The target, a MarR family transcriptional regulator from Hyphomicrobiales: MVEIVDELKAKLVEIDGQMEALRREIAVLDAQKAAFKTVIKVYDPAFELAAPPSRTRHASTRETASGRVTELLKGRNNRHIVLDILRHCESPTTTAEIAERFTNDADLGDEAARLESALTSRFSATLNGLLKQGLVRQAGTADGRRHLWEISR

The starting design, a 63-residue minibinder: SDPLRKFEQALQREVAAGSGVEELEETYEAFVIMLEMFGTDEELEALERIFERYKRIVEALHQ

Here is the predicted structure of the unmutated complex.
């Protein structure tokens, strides 16, 4: 009895962790979707039938996470950053892990968690560009859904 | 169509409409995501230079 309850508690913690990871992945996709809609409306203003740009803001800080990421990456080459991180990885790596290594290298402290989703969105775009150039490859998936990245050989 | 020309046209319209730096930055960040996927390093560098120029214009107008 005690052993099965302890196993159930451990499974519950594991499930809660999986749910939170999925919520972070949804946030990354939402950011990319919003960016594509913005660019599409510049090319084709009638795309969403005159729906005004919706700025659904949830107050998190005085400075948006996306704006802070823009300042951190100002004047830098994101393709070079991502390739440098991958060169020092011992195994194929997720986009979120690449973003985490960047925040550790930049020593962002408590701010790192706030910026993770925005950095992952930005580096996901960078990785997809590198994939098209043949400089990185997808080496499988983590958890059956998150792409694992590595430098092409 | 040239994404840099589209971007600058979008920023020009935003400035004319009285937009603040936050709106310019949202448009810039969207074009960054697009050009990271589909563009060149040269296009990304030019995008940043255009954004910084219009950011300074808007900041000066609000001072």
């Amino acid at each position: 009895m005690v052993e099965i309850v302890d196993e159930l508690k451990a499974k519950l913690v594991e499930i809660d962790g999986q749910m939170e990871a999925l919520r972070r992945e949804i946030a990354v996709l939402d950011a990319q979707k919003a960016a594509f809609k913005t660019v599409i409306k510049v090319y084709d203003p009638a795309f969403e039938l005159a729906a005004p740009p919706s700025r659904t803001r949830h107050a998190s800080t005085r400075e948006t996470a996306s704006g802070r990421v823009t300042e951190l990456l100002k004047g830098r080459n994101n393709r070079h950053i991502v390739l440098d991180i991958l060169r020092h990885c011992e195994s194929p790596t997720t986009t979120a892990e690449i973003a985490e290594r960047f925040t550790n290298d930049a020593d962002l402290g408590d701010e790192a968690a706030r910026l993770e989703s925005a950095l992952t969105s930005r580096f996901s775009a960078t990785l997809n560009g590198l994939l098209k150039q043949g400089l990185v490859r997808q080496a499988g998936t983590a958890d059956g859904r998150r792409h694992l990245w590595e430098i092409s050989r | 169509s040239d994404p840099l020309r589209k971007f600058e046209q979008a920023l020009q319209r935003e400035v004319a409409a009285g937009s603040g730096v936050e709106e310019l930055e949202e448009t810039y960040e969207a074009f960054v995501i697009m050009l990271e996927m589909f563009g060149t390093d040269e296009e990304l560098e030019a995008l940043e230079r255009i954004f910084e120029r219009y950011k300074r214009i808007v900041e000066a107008l609000h001072q």

The site is mostly helical, with hydrophobic target residues such as F36, V39, V42 and Y43, and polar ones such as S66, T70, K74, R79 and R122. The binder lays helix 2 across it, flanked by helices 1 and 3. All structures and binding outcomes here are computed, not measured. Each step edits the parent sequence, the best binder so far.

## Step 1: K6->V/E29->Q

Grafting K6->V/E29->Q onto the parent sequence greatly loosens its predicted grip. In helix 1, valine keeps the lysine's contact with target Y43 and adds V42. In helix 2, glutamine still hydrogen bonds to target S66 and T70. These contacts do not explain the drop.

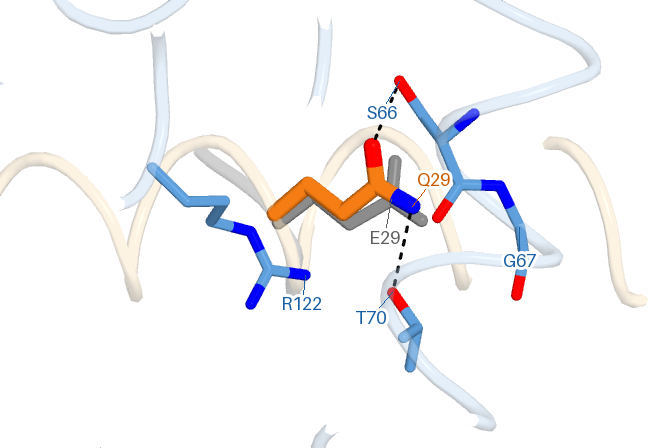
E29->Q near target S66, T70 and R122, with the old side chain gray, the new one orange and the target blue. Only one of the repeated predictions is pictured each time, with dashes for its possible hydrogen bonds; a bond that most other predictions lack is treated as absent in the text.

## Step 2: V32->N

For V32->N, the predicted binding verdict is unfavorable. This helix 2 valine rests against target R122, whereas asparagine only grazes R122 and N78. A polar amide probably replaces that nonpolar contact poorly.

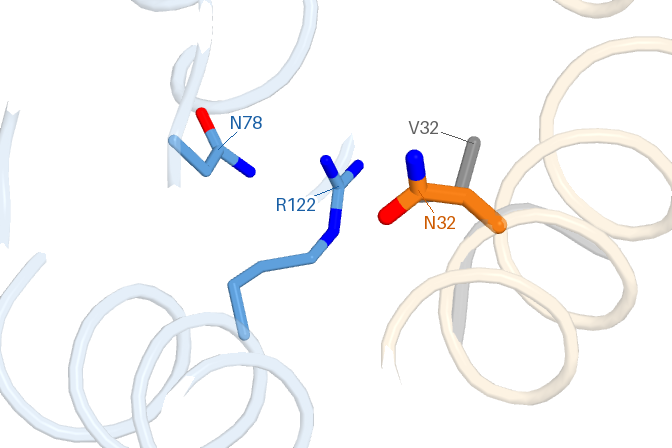
V32->N near target N78 and R122.

## Step 3: E26->W

If E26->W is made, binding is likely to be poorer. The helix 2 glutamate has no steady partner here, while tryptophan meets target A34 and P53 and hydrogen bonds to T38. Added contacts need not mean a better design.

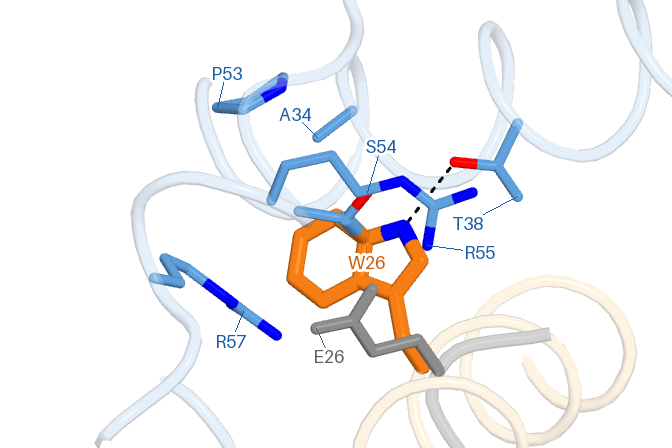
E26->W near target A34, T38 and P53.

## Step 4: L44->M

The L44->M variant is predicted to be less able to bind. Leucine in helix 3 brushes target R79, and methionine loses even that. So faint a contact explains little, and leucine may matter more to the binder's own fold.

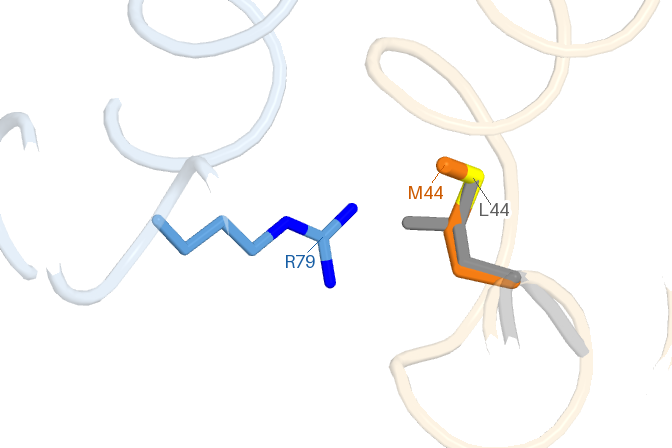
L44->M near target R79.

## Step 5: M37->R

Introducing M37->R sharply weakens the predicted grip. Methionine in helix 2 lies against target F36 and A125, and with arginine the binder cannot be placed reliably. A charge probably suits this hydrophobic patch badly.

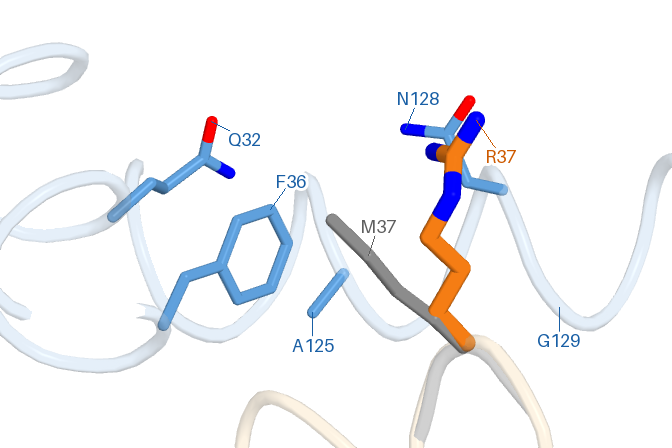
M37->R, laid onto the earlier design's pose, near target F36 and A125.

## Step 6: E29->T

For E29->T, the predicted verdict is favorable. Threonine keeps the hydrogen bond to target S66 and trades T70 for R122, while binder E25 gains contact with target S66 and G67. The shorter side chain may make room for E25. This variant becomes the parent sequence.

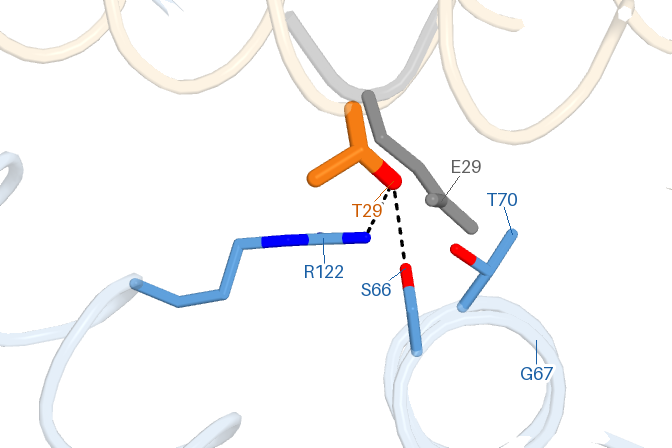
E29->T near target S66, T70 and R122.

## Step 7: E22->A/M37->R

With E22->A/M37->R, binding is likely to be far poorer. E22 in helix 2 has no steady partner, whereas M37 contacts target F36, A125 and N128. Again no reliable complex emerges, and arginine is the likely cause, having done this alone.

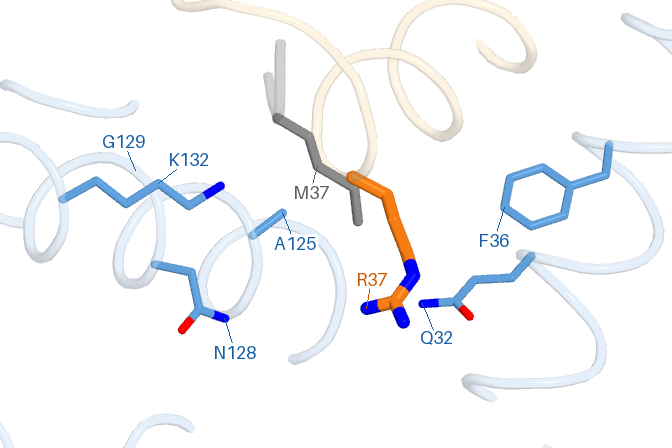
M37->R near target F36, A125 and N128.

## Step 8: K6->Q/E25->H

The K6->Q/E25->H variant is expected to bind less well. Glutamine keeps target Y43 but loses V42. In helix 2, histidine swaps the glutamate's hydrogen bonds with target S66 and T70 for one with E71, and binder T29 loses its bonds to target S66 and R122. This rearrangement may be costly, though neither edit is isolated.

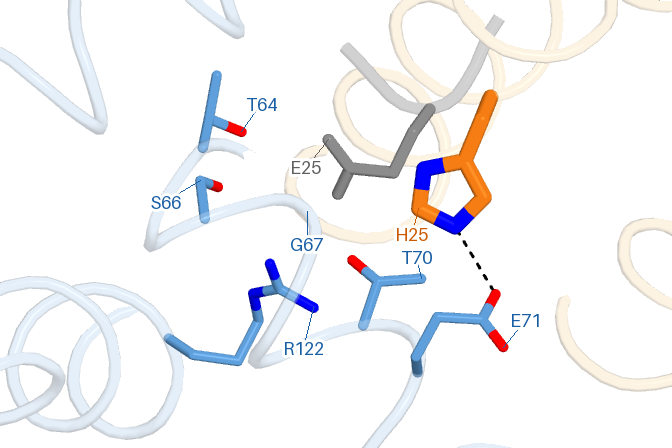
E25->H near target S66, T70 and E71.

## Step 9: T29->D/M34->F

Grafting on T29->D/M34->F loosens the predicted grip. Aspartate forms a salt bridge with target R122 and bonds to T70, but both it and binder E25 lose target S66. Phenylalanine in helix 2 keeps the methionine's contact with target V39. Either the loss of S66 or the added bulk could be responsible.

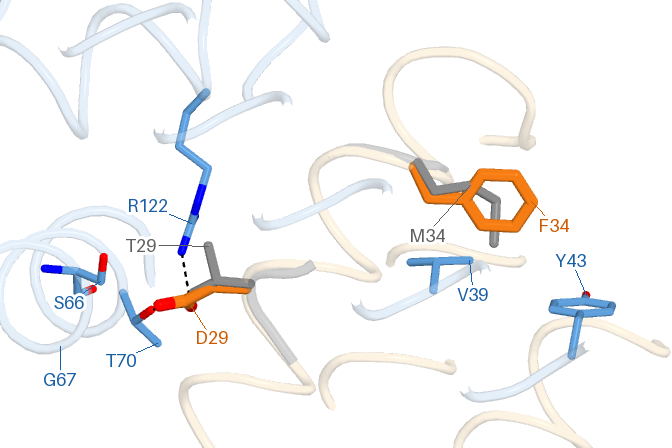
T29->D/M34->F near target V39, S66, T70 and R122.

## Step 10: E23->Q/E36->P

Looking at E23->Q/E36->P, the predicted verdict is strongly unfavorable. Both sit in helix 2. E23 forms a salt bridge with target R57, while E36 forms one with R79 and hydrogen bonds to N78 and T126. The variant has no dependable placement. Both charges are gone, and proline may also distort the helix.

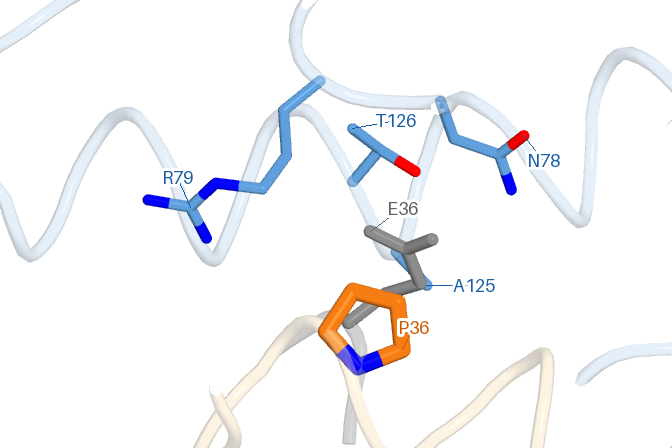
E36->P near target N78, R79 and T126.

## Step 11: A30->E/E36->S

If A30->E/E36->S is made, binding is likely to be much poorer. A30 in helix 2 fits against target A35 and T38, where glutamate may be too large, and serine probably cannot span the polar partners of E36. The complex is again uncertain, and either edit could be the cause.

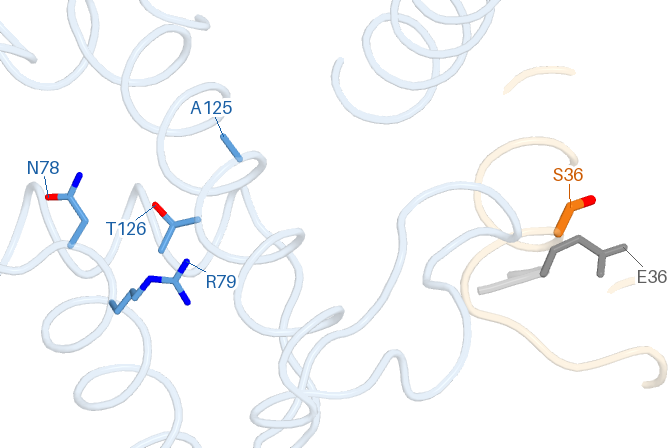
E36->S near target N78, R79 and T126.

## Step 12: E25->R

The E25->R variant is predicted to be far less able to bind. Arginine gains a salt bridge with target E71 but gives up the hydrogen bonds to S66 and T70. As with histidine, binder T29 loses target S66 and R122, suggesting that positions 25 and 29 work together.

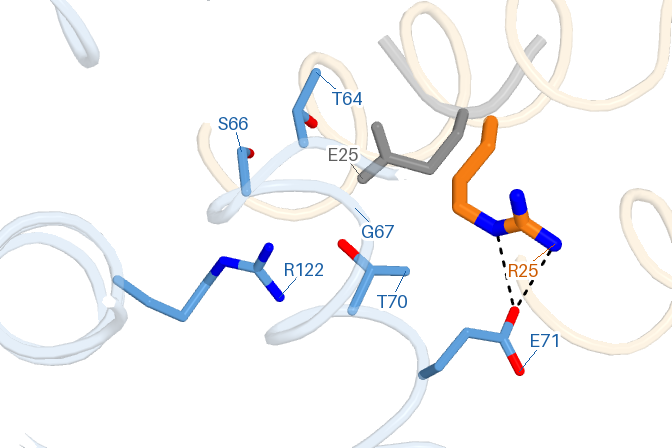
E25->R near target S66, T70 and E71.

## Step 13: E22->L/D41->E

Adding E22->L/D41->E weakens the predicted grip. Leucine, replacing a glutamate with no steady partner, only skims target S60, R62 and T64. At position 41 in helix 3, glutamate keeps the hydrogen bond to target N77 but loses the R79 salt bridge, perhaps because it is too long.

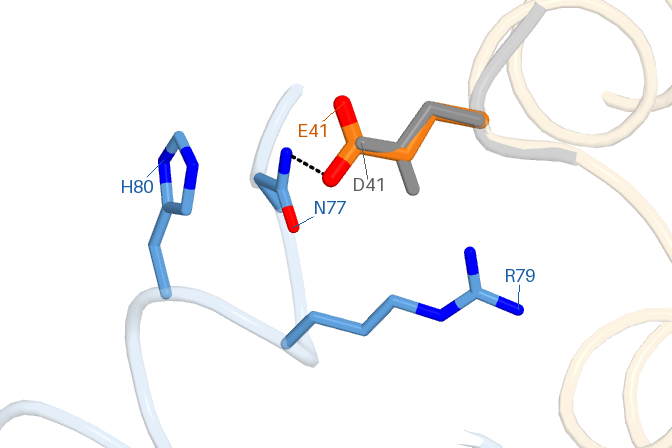
D41->E near target N77 and R79.

## Step 14: E26->R/G39->T

For E26->R/G39->T, the predicted verdict is heavily unfavorable. In the parent sequence, E26 now pairs with target R55, and the backbone of loop residue G39 hydrogen bonds to target R79. The variant finds no convincing position. Arginine could repel R55, and threonine could strain a turn suited to glycine.

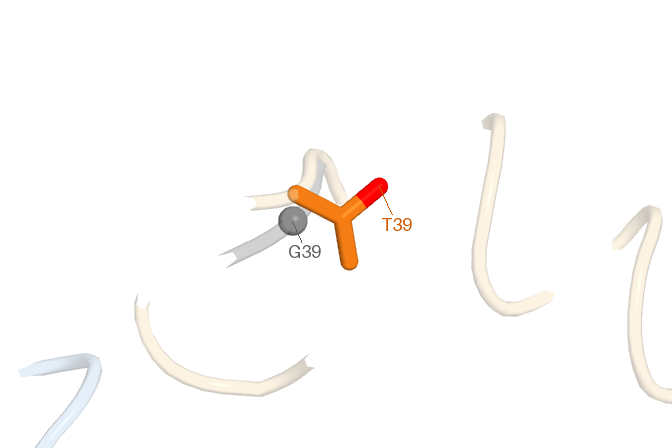
G39->T, with no target residue close enough to be drawn.

## Step 15: E25->Q

With E25->Q, binding is likely to be far poorer. Glutamine still touches target S66, G67 and T70, but loses the hydrogen bond to S66. Since the shapes are so similar, the negative charge or that bond probably matters. Histidine and arginine also lack both.

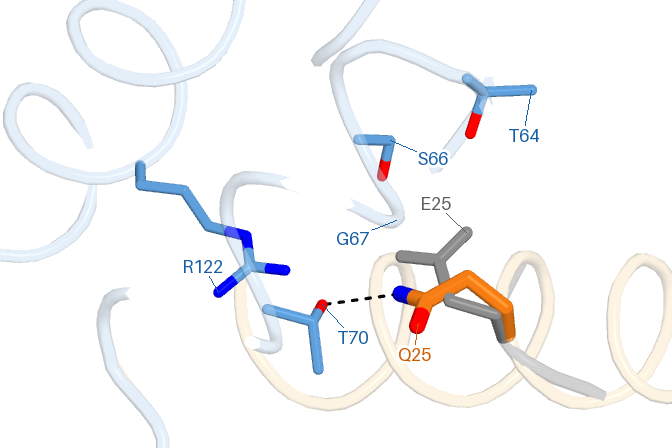
E25->Q near target S66, G67 and T70.

## Step 16: E26->L/L44->A

The E26->L/L44->A variant is expected to bind much less well. Leucine loses the salt bridge to target R55, alanine loses the faint contact with R79, and binder F38 slips off target K132. Both positions also fared worse when changed singly, so both edits may contribute.

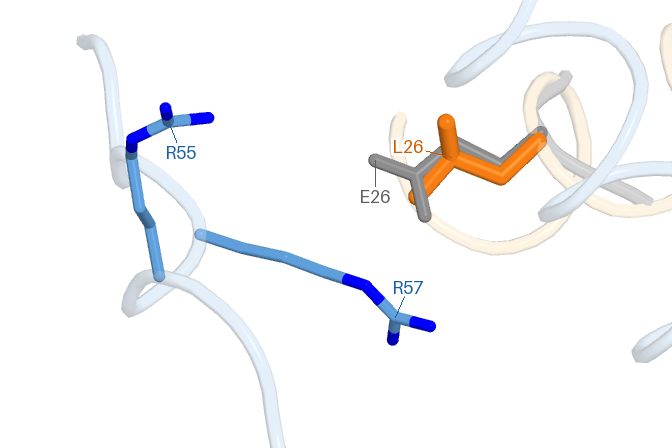
E26->L near target R55 and R57.

## Step 17: K6->R

Grafting on K6->R leaves the predicted grip about unchanged. Arginine keeps target Y43 and loses V42, so another long, positive side chain seems tolerated. The parent sequence retains lysine.

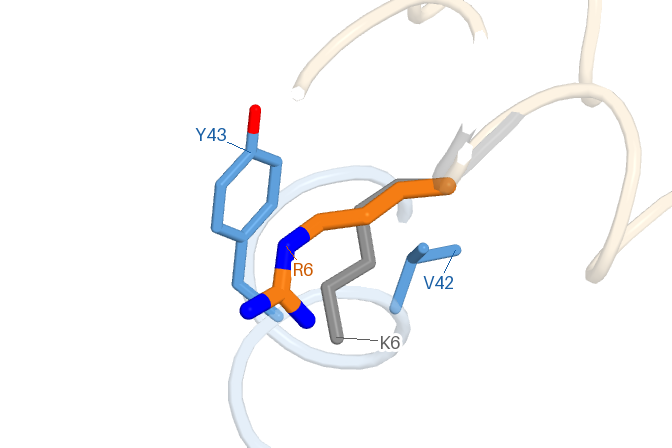
K6->R near target V42 and Y43.

## Step 18: D2->V/M37->I

Looking at D2->V/M37->I, the predicted verdict is favorable. In helix 1, valine replaces a hydrogen bond to target Y43 with nonpolar contact. Isoleucine keeps target F36 and A125 while losing N128. Both plausibly suit these hydrophobic surfaces, but neither can be credited alone. Both enter the parent sequence.

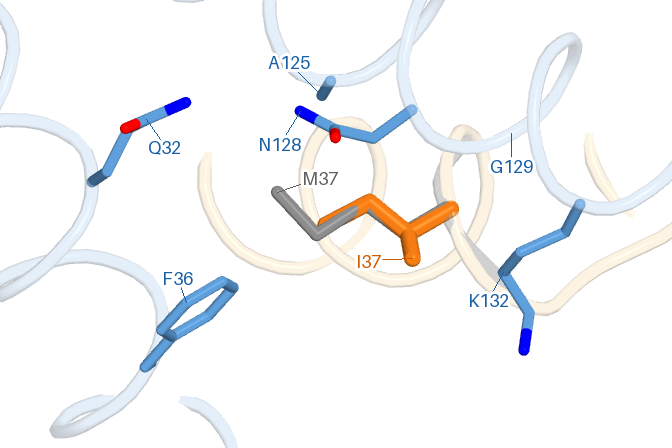
M37->I near target F36, A125 and N128.

## Step 19: V2->M/E48->Q

If V2->M/E48->Q is made, binding is likely to be poorer. Methionine still meets target Y43, and glutamine in helix 3 still touches target K74 and bonds to the G75 backbone. The unchanged contacts offer no explanation, though losing a negative charge beside K74 could matter.

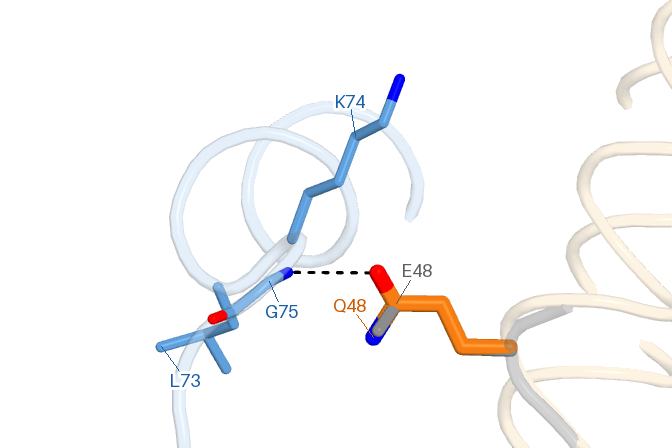
E48->Q near target K74 and G75.

## The final design

The best design carries D2->V/E29->T/M37->I. It is predicted to bind far better than the start, with a confidently modelled interface.

Its sequence: SVPLRKFEQALQREVAAGSGVEELEETYTAFVIMLEIFGTDEELEALERIFERYKRIVEALHQ

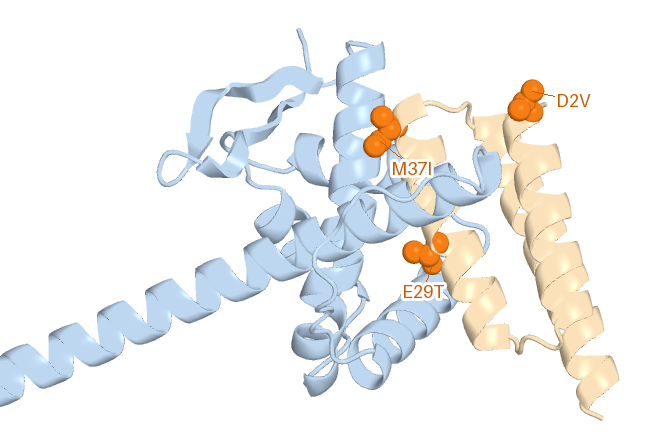
The final complex, with the target pale blue, the binder pale orange and the side chains that differ from the start as orange spheres.

## What this target wants

The predictions favor a helix 2 that combines nonpolar packing with well-placed polar groups. Binder position 37 should be hydrophobic against target F36 and A125, and valine suits position 32 against target R122. Binder A30, F31, I33 and M34 cover target A35, V39 and V42, with V2 and K6 meeting target Y43.

The clearest polar preferences are glutamate at binder position 25, bonding to target S66 and T70, and threonine at 29, bonding to target S66 and R122. Binder E36, G39 and D41 converge on target R79, and E48 lies beside target K74. These look worth keeping, although they were only changed alongside other edits. Binder E26 and L44 are also best retained.

The predictions disfavor arginine at 37, asparagine at 32, replacing the acid at 25, and probably proline within helix 2. A new contact or salt bridge is no guarantee of gain, particularly when it displaces the hydrogen bonds around target S66.